Engineer: What surface of the target does this antibody cover?

Analyst: The target is Cupin, a bacterial protein from Pseudomonadota; cupins are known for their compact beta-barrel fold. The covered patch mixes strands and loops. Its middle is rich in phenylalanine and other nonpolar side chains, with an aspartate among them, and histidines, glycines, a glutamine and arginines lie around it. The heavy chain covers one side and the light chain the other, and they meet near the aspartate. The structures are computed, and every binding effect we discuss is likewise a structure prediction model's output, not a laboratory result.

Engineer: Here are the sequences, numbered sequentially along each chain.

Target: MLLPHITTDEHGHSLLGEVDLNMEPLGGFGGRDATYFRRIQAATQDVEYWRIGHALPGHFVDFAPTGASTFFAVFSGQMHMTVSNGESVQLARGDMMLAQDIAGQGHMTRFIGQEPCTYLMITMPGGFK

Starting design: VH: EVQLVESGGGLVQPGGSLRLSCAASGFTIDDYFMSWVRQAPGKGLEWVATISDDGGSTYYLDSVKGRFTISRDSSKNTLYLQMNSLRAEDTAVYYCAPSMYGAFSYWGQGTLVTVSS VL: DIQMTQSPSSLSASVGDRVTITCKASQNVGILLAWYQQKPGKAPKTLIYLISNLETGVPSRFSGSGSGTDFTLTISSLQPEDFATYFCLQQFGGRATFGQGTKVEIK

In silico complex, binder last:
């Protein structure tokens, strides 16, 4: 599963790319029969905290690094993220992304469209596994 | 309507202290990176300090680091610059401004600080 | 720290002239480049942000261009109210640097 990914290069510029969550099969319930349950999941992450955000249209967070690896999931509305070279990604309902621009110029986030943006923000101080 | 009113400037001797204030209205200072920018008489613009929107990070011009402290009071919607150990080269008009889209979007009228024996 | 060098330091021009001011950064600054106008005794006014976006109320005769380290402010047909000093600004990692300024004077 590929998600949008923001990183920082050796010159302090934020870059837009993709990260693979490397979804792996789990064993079946009870451990003996993999056909009993079929699911895949990403590696377990260490979380410092999470928040629900609610931003009105027109609000923005100017260029800044995240401070720590941060996972975003959008429940409603639209979030638009711009990196150092002007490339951008737009996130809507059901979209997720990973921000790891923990130093340098960082990225700018705009909340666009006609409705408020409700989102989950998860901070992972040890990085993303 | 956005307004920024700087105050607290004046004449001070070298080694003295001043605290500048910037009262904001028409927007909430906690939503933006807030900065102090100064201009010596007849000279160009010089960025001095920035405080992040969440207040967790501060940044300083190297020549003022350790002498100046940027801070804010959210209940008064007011930005501050505590200036200690003032030097003649700190003489300037001091402006406050929010950062929007990587630019200082609105400016006050400034407050004059004169450091002189 | 990133240094910003403007050229020229001053220029003389007539009403109707096309004016070009350049700003060079000591390293790549991405899109975080803005332009300001300042008249004597006044606070600076934002003209352009993110290289090329005109601030609200700025006349279309102003334009910005460039990328990376080399940036240009252009006034397509100079007007009497455009005689002022112009500054570029970059921001990087919470720090900021202005160019030294370009004074535009009546010829």
């Amino acid at each position: 599963m590929l998600l949008p990914h923001i990183t920082t290069d050796e010159h302090g510029h934020s870059l837009l790319g993709e990260v693979d969550l490397n979804m792996e099969p789990l064993g079946g319930f009870g451990g003996r029969d993999a056909t009993y349950f079929r699911r895949i999941q990403a590696a377990t992450q260490d979380v410092e905290y999470w928040r629900i955000g609610h931003a009105l249209p027109g609000h923005f967070v100017d260029f800044a690094p995240t401070g720590a690896s941060t996972f975003f999931a959008v429940f409603s509305g639209q979030m638009h993220m711009t990196v150092s070279n002007g490339e951008s990604v737009q996130l809507a309902r059901g979209d997720m992304m990973l921000a790891q621009d923990i130093a340098g110029q960082g990225h700018m986030t705009r909340f666009i469209g006609q409705e408020p943006c409700t989102y989950l923000m998860i901070t992972m101080p040890g990085g993303f596994k | 309507e956005v307004q920024l009113v700087e105050s607290g400037g004046g004449l001070v001797q070298p080694g003295g202290s001043l605290r500048l204030s910037c009262a904001a209205s028409g927007f909430t200072i906690d939503d933006y990176f807030m900065s102090w920018v100064r201009q010596a008489p007849g000279k160009g613009l010089e960025w001095v300090a920035t405080i992040s929107d969440d207040g967790g990070s501060t940044y300083y011009l190297d020549s003022v680091k350790g002498r100046f402290t940027i801070s804010r009071d959210s209940s008064k919607n007011t930005l501050y610059l505590q200036m200690n150990s003032l030097r003649a080269e700190d003489t300037a008009v001091y402006y406050c401004a929010p950062s929007m889209y990587g630019a200082f979007s609105y400016w006050g009228q400034g407050t004059l600080v004169t450091v002189s024996s | 720290d990133i240094q910003m060098t403007q050229s020229p330091s001053s220029l003389s021009a007539s009403v109707g002239d096309r004016v070009t001011i350049t700003c060079k950064a000591s390293q790549n600054v991405g899109i975080l480049l803005a332009w300001y106008q300042q008249k004597p005794g006044k606070a600076p006014k934002t003209l352009i942000y993110l290289i090329s976006n005109l601030e609200t109320g700025v006349p279309s005769r102003f334009s910005g261009s460039g990328s990376g380290t080399d940036f240009t402010l252009t006034i397509s047909s100079l007007q009497p109210e455009d005689f002022a000093t112009y500054f570029c600004l970059q921001q990087f990692g919470g720090r900021a640097t202005f160019g030294q300024g370009t004074k535009v004077e009546i010829k």

Engineer: The first mutant joins two swaps, heavy D31->Q / light Q91->R. Heavy D31 sits in CDR-H1 against target H59, and light Q91 in CDR-L3 holds target Q105 through its backbone. What happens?

Analyst: The mutant is predicted to bind more tightly, so it becomes the template. Heavy Q31 still packs on H59. Light R91 keeps the backbone H-bond to Q105 and adds a salt bridge with target D62 and an H-bond to the backbone of F63. The new charge pairing probably helps, but the swaps come together, so neither earns sole credit.

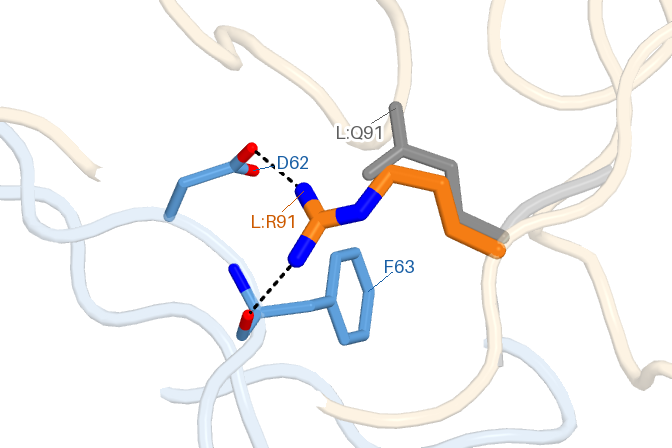
Close-up of light Q91->R, with the old side chain in gray, the new one in orange and target residues D62 and F63 in blue. The close-ups each come from a single predicted structure, whose polar contacts are dashed; only those that persist from model to model count as bonds in the text.

Engineer: Next, light N28->T / light F92->S. N28, in CDR-L1, touches target H13; F92, in CDR-L3, lies across G12, H13, G104 and Q105.

Analyst: This one underperforms in silico, and the template stays. T28 keeps a backbone H-bond to H13 and adds one from its side chain. S92, however, makes only faint contact with G104 and Q105. Serine is small and polar, so the likely cost is the lost aromatic surface, though the pair is not separated.

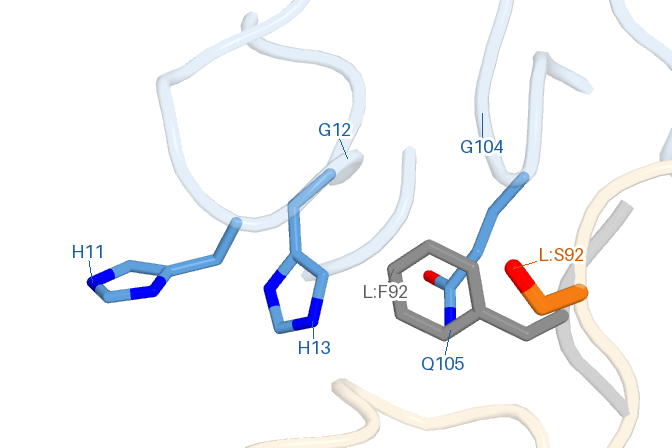
Close-up of light F92->S, with target residues H11, G12, H13, G104 and Q105.

Engineer: What about keeping position 92 nonpolar but not aromatic: light L32->I / light F92->L? L32 is in CDR-L1, against target F63.

Analyst: The predictions call the pair deleterious. I32 holds F63 and also reaches Q105, while L92 keeps G104 and Q105 but loses G12 and H13. Across the interface, heavy Q31 stops packing on H59, even as heavy F33 gains contacts with V61 and D62. A flexible leucine may replace the flat phenylalanine poorly, but that remains an inference from a double swap. The template is unchanged.

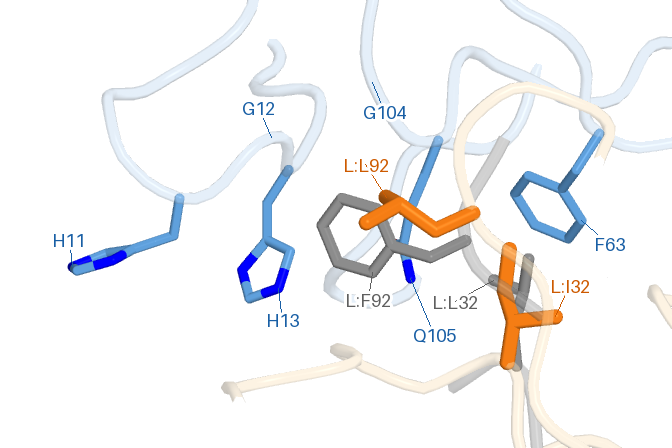
Close-up of light L32->I and light F92->L, with target residues H11, G12, H13, F63, G104 and Q105.

Engineer: Then an aromatic with a hydroxyl: heavy Q31->D / light F92->Y. That also returns heavy 31 to its starting residue.

Analyst: It is predicted to bind more weakly, so we keep the template. Heavy D31 packs on H59 just as Q31 does. Light Y92 still covers G12, G104 and Q105 but no longer H13. The lost H13 contact may matter, yet the reversion at heavy 31 could contribute too.

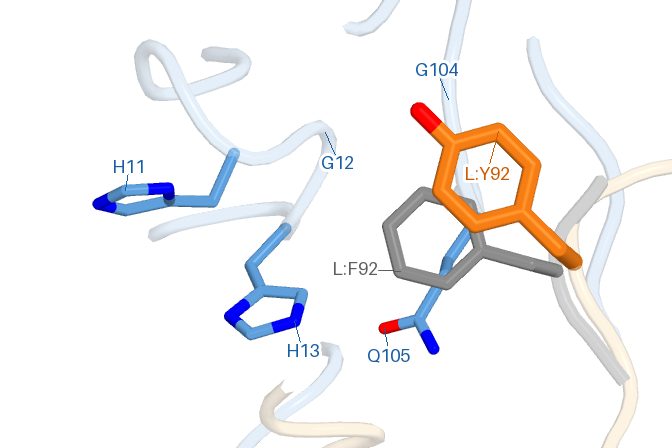
Close-up of light F92->Y, with target residues H11, G12, H13, G104 and Q105.

Engineer: Now two small residues at the edge of the contacts: heavy A103->F / light G30->D. A103, in CDR-H3, is just within reach of D62; G30, in CDR-L1, is near S84 and Q105.

Analyst: That is strongly deleterious in the predictions, and the template stands. The model no longer settles on a reliable arrangement, so there are no new contacts to read. Both swaps add bulk where the template has little, and crowding is one possible cause; the contacts cannot confirm it or say which swap is responsible.

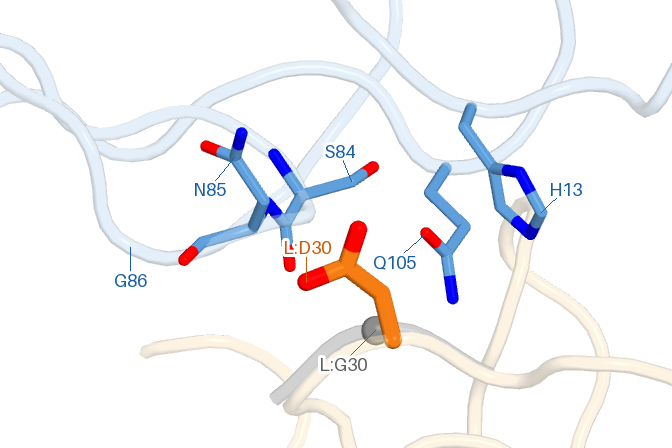
Close-up of light G30->D laid onto the earlier design's pose, with target residues H13, S84, N85, G86 and Q105.

Engineer: Next, light L32->W / light G93->P. In the template, L32 packs on F63, and G93 in CDR-L3 shares a backbone-to-backbone H-bond with G104.

Analyst: The mutant falls far behind the template, which we keep. Again no dependable pose emerges. Tryptophan is much larger than leucine, and proline stiffens the backbone and lacks the N-H that glycine has. Either change could disturb this region, and the pair doesn't tell us which does.

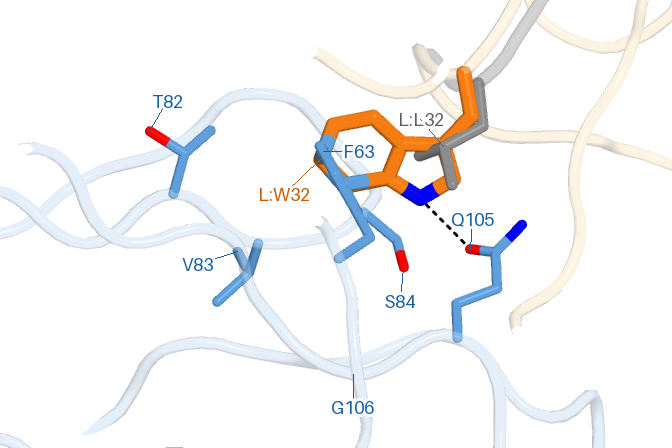
Close-up of light L32->W, with target residues F63, T82, V83, S84, Q105 and G106.

Engineer: A single swap now: heavy Y101->I. Y101 is in CDR-H3, over target F60 and M108, with a backbone H-bond to D62.

Analyst: Predicted to be neutral, so the template is not replaced. I101 keeps F60 and the backbone H-bond but loses M108. Isoleucine is still nonpolar, which may be enough to offset the smaller contact.

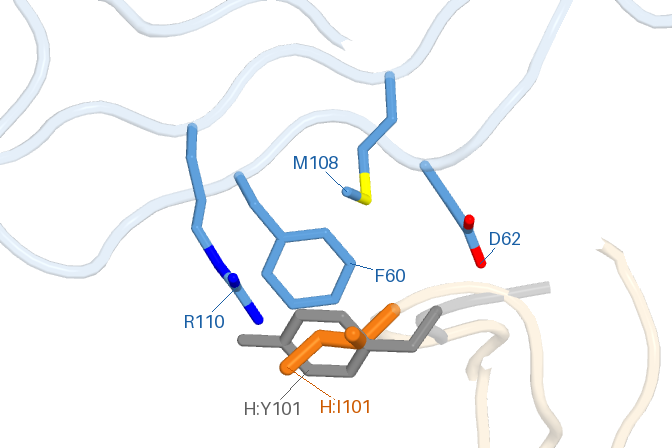
Close-up of heavy Y101->I, with target residues F60, D62, M108 and R110.

Engineer: Back to CDR-L3 with another single swap, light F92->W.

Analyst: This mutant outperforms the template in silico and takes its place. W92 packs on H11, G12, H13 and Q105, gaining H11 while giving up G104. Heavy F33 also reaches V61 and D62, and heavy Q31 forms a backbone-to-backbone H-bond with F60, though light I31 loses F63. With only one swap, the predicted gain belongs to W92, plausibly through its larger aromatic surface.

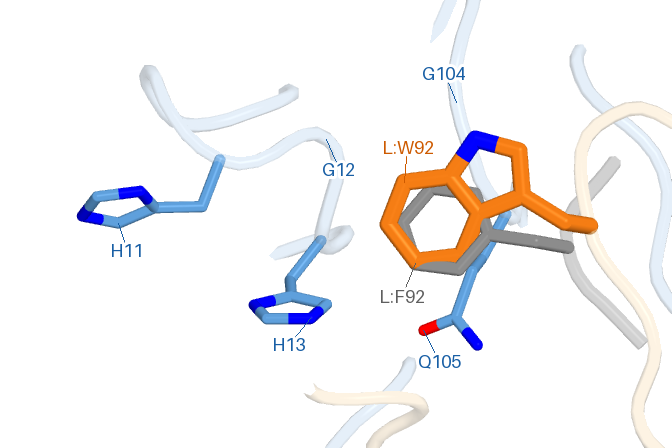
Close-up of light F92->W, with target residues H11, G12, H13, G104 and Q105.

Engineer: On that new template, heavy Y101 also packs on R110 and H-bonds to it. Does an acid do better there, with heavy Y101->E?

Analyst: It is predicted to be deleterious, and the template holds. E101 still touches F60 and M108 and keeps the backbone H-bond to D62, but both R110 contacts are gone. Opposite charges might suggest a salt bridge, yet none is modelled. A charged side chain probably also suits nonpolar F60 and M108 less well.

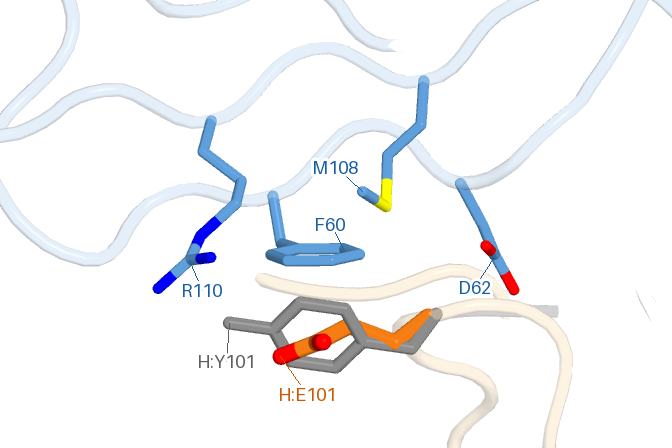
Close-up of heavy Y101->E, with target residues F60, D62, M108 and R110.

Engineer: Heavy F33->G / heavy Y101->H is next. F33, in CDR-H1, packs on V61, D62 and A64.

Analyst: Predicted binding drops sharply, so the template remains. G33 has no steady contact with the target, and H101 keeps only F60, without the backbone H-bond to D62. Losing two aromatic anchors at once is the likely reason, with the blame undivided.

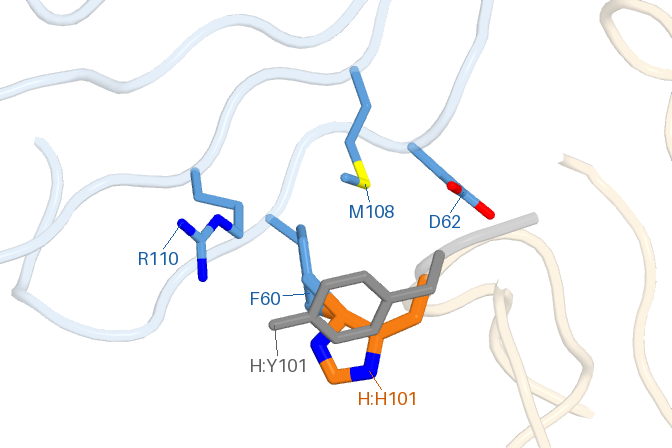
Close-up of heavy Y101->H, with target residues F60, D62, M108 and R110.

Engineer: Now charges on both chains: heavy M100->R / light R91->E. M100, in CDR-H3, packs on F60 and holds D62 through its backbone; light R91 has its salt bridge with D62.

Analyst: The pair is heavily deleterious in silico, and the template stays. No trustworthy pose is found. E91 would bring negative charge towards negative D62, so repulsion is a reasonable suspect, but R100 changes the interface as well.

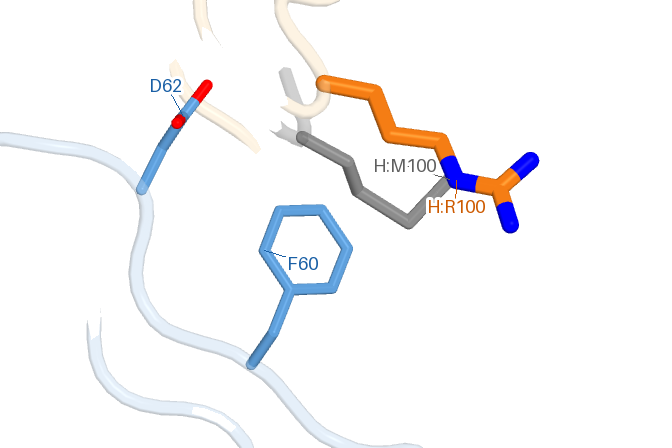
Close-up of heavy M100->R, with target residues F60 and D62.

Engineer: What if heavy 101 loses its side chain altogether, with heavy Y101->G?

Analyst: The mutant underperforms the template, which we retain. G101 keeps its backbone H-bond to D62, but the contacts with F60, M108 and R110 disappear, and so does the neighbouring M100 backbone H-bond to D62. This single swap suggests that the backbone bond alone is not enough.

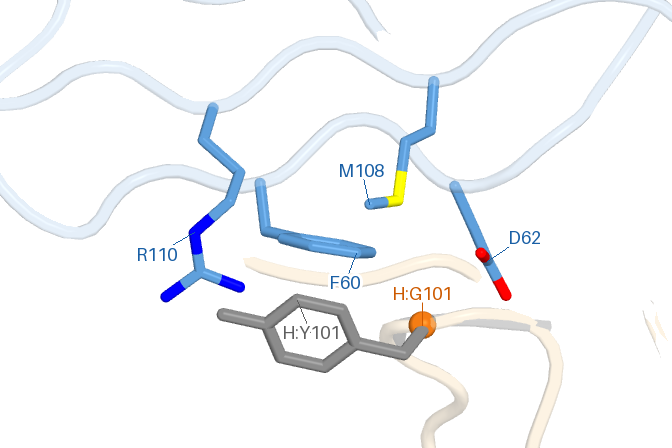
Close-up of heavy Y101->G, with target residues F60, D62, M108 and R110.

Engineer: And removing just the hydroxyl, alongside a light-chain change: heavy Y101->F / light W92->V?

Analyst: Much weaker binding is predicted, so the template is kept. F101 retains the packing on F60, M108 and R110, losing only the H-bond to R110. V92 keeps Q105 but drops H11, G12 and H13. The small, non-aromatic valine looks the likelier culprit, though the pair leaves that open.

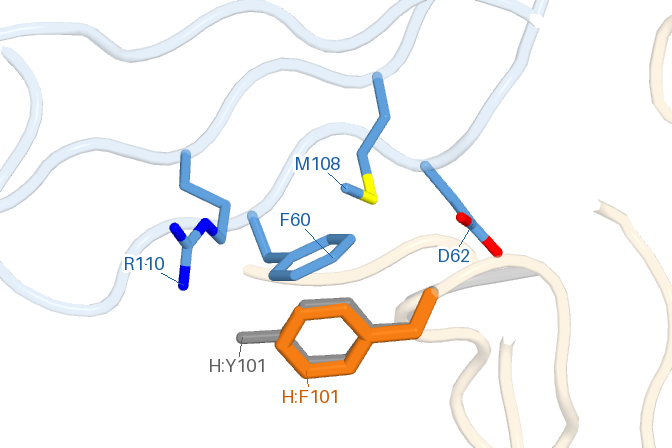
Close-up of heavy Y101->F, with target residues F60, D62, M108 and R110.

Engineer: Next, light L32->V / light R91->Y. This gives up the arginine's salt bridge with D62.

Analyst: It is predicted to be beneficial, and it becomes the template. V32 keeps the same contacts as L32, with F63 and Q105. Y91 replaces the salt bridge with packing on D62 and F63 and keeps the backbone H-bond to Q105. Light G93 and G94 also gain backbone-to-backbone H-bonds, with Q105 and F63. Aromatic packing beside F63 may compensate for the lost charge pair, but the gain belongs to both swaps together.

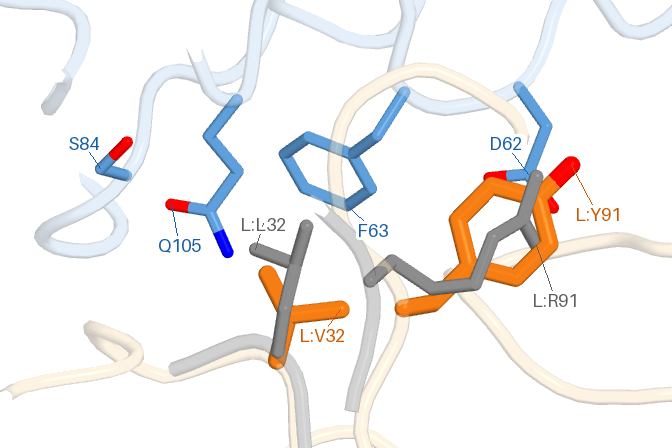
Close-up of light L32->V and light R91->Y, with target residues D62, F63, S84 and Q105.

Engineer: Then heavy M100->Q / light V32->L, which restores the leucine.

Analyst: That mutant is predicted to bind more weakly, and the template stays. Q100 still packs on F60 and keeps its backbone H-bond to D62, and L32 touches the same residues as V32. Light Y91 loses its backbone H-bond to Q105. Polar glutamine may suit F60 less than methionine does, but the contacts explain little here.

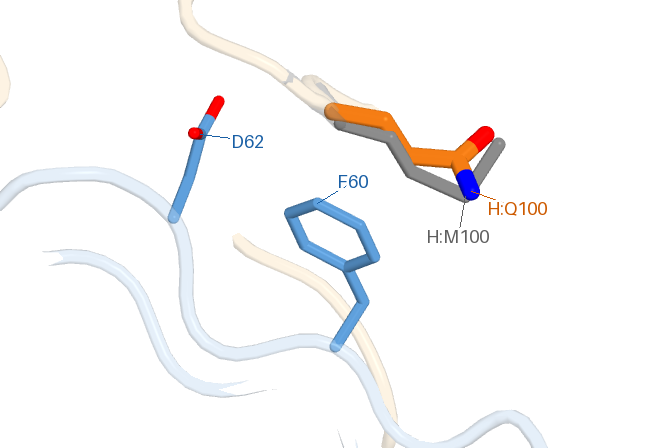
Close-up of heavy M100->Q, with target residues F60 and D62.

Engineer: Which design is the overall best?

Analyst: The template from light L32->V / light R91->Y. Relative to the start it carries heavy D31->Q and light L32->V, Q91->Y and F92->W, and it is predicted to bind far more tightly.

Best design: VH: EVQLVESGGGLVQPGGSLRLSCAASGFTIDQYFMSWVRQAPGKGLEWVATISDDGGSTYYLDSVKGRFTISRDSSKNTLYLQMNSLRAEDTAVYYCAPSMYGAFSYWGQGTLVTVSS VL: DIQMTQSPSSLSASVGDRVTITCKASQNVGIVLAWYQQKPGKAPKTLIYLISNLETGVPSRFSGSGSGTDFTLTISSLQPEDFATYFCLQYWGGRATFGQGTKVEIK

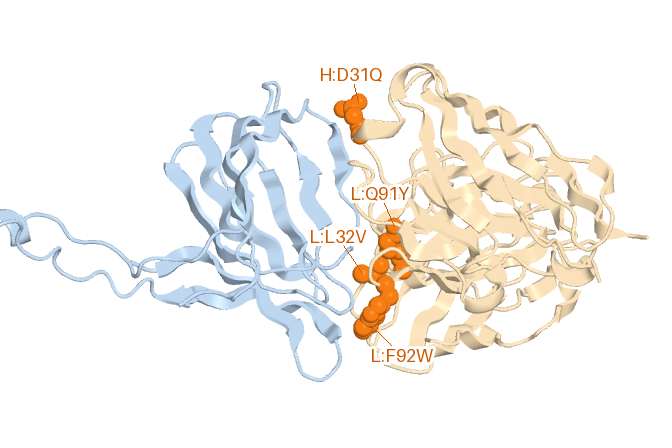
The whole complex, target in pale blue and binder in pale orange, with the side chains that differ from the start as orange spheres.

Engineer: So what does this target want from a binder?

Analyst: The predictions favor a broad aromatic at light 92, over G12, H13 and Q105. Tryptophan beats phenylalanine in a direct comparison, while serine, leucine, tyrosine and valine appear only in losing pairs. At light 91, arginine and then tyrosine arrive in winning pairs, so both pairing with D62 and packing on F63 look workable; glutamate is best avoided there.

Heavy 101 favors tyrosine, which spans F60, M108 and R110. Glutamate and glycine are each predicted to be worse alone, while isoleucine is neutral, though tested before W92 was in place. Keep heavy F33 and M100 as nonpolar contacts, with some doubt, since their replacements were only tried in pairs.

Light 32 wants a modest nonpolar side chain against F63; the choice among leucine, isoleucine and valine is unresolved, and tryptophan is a risk. Heavy 31 touches H59 as either aspartate or glutamine, with no clean verdict between them. Finally, be wary of adding bulk at heavy A103 or light G30, or proline at light G93: each appears in a pair with a large predicted loss.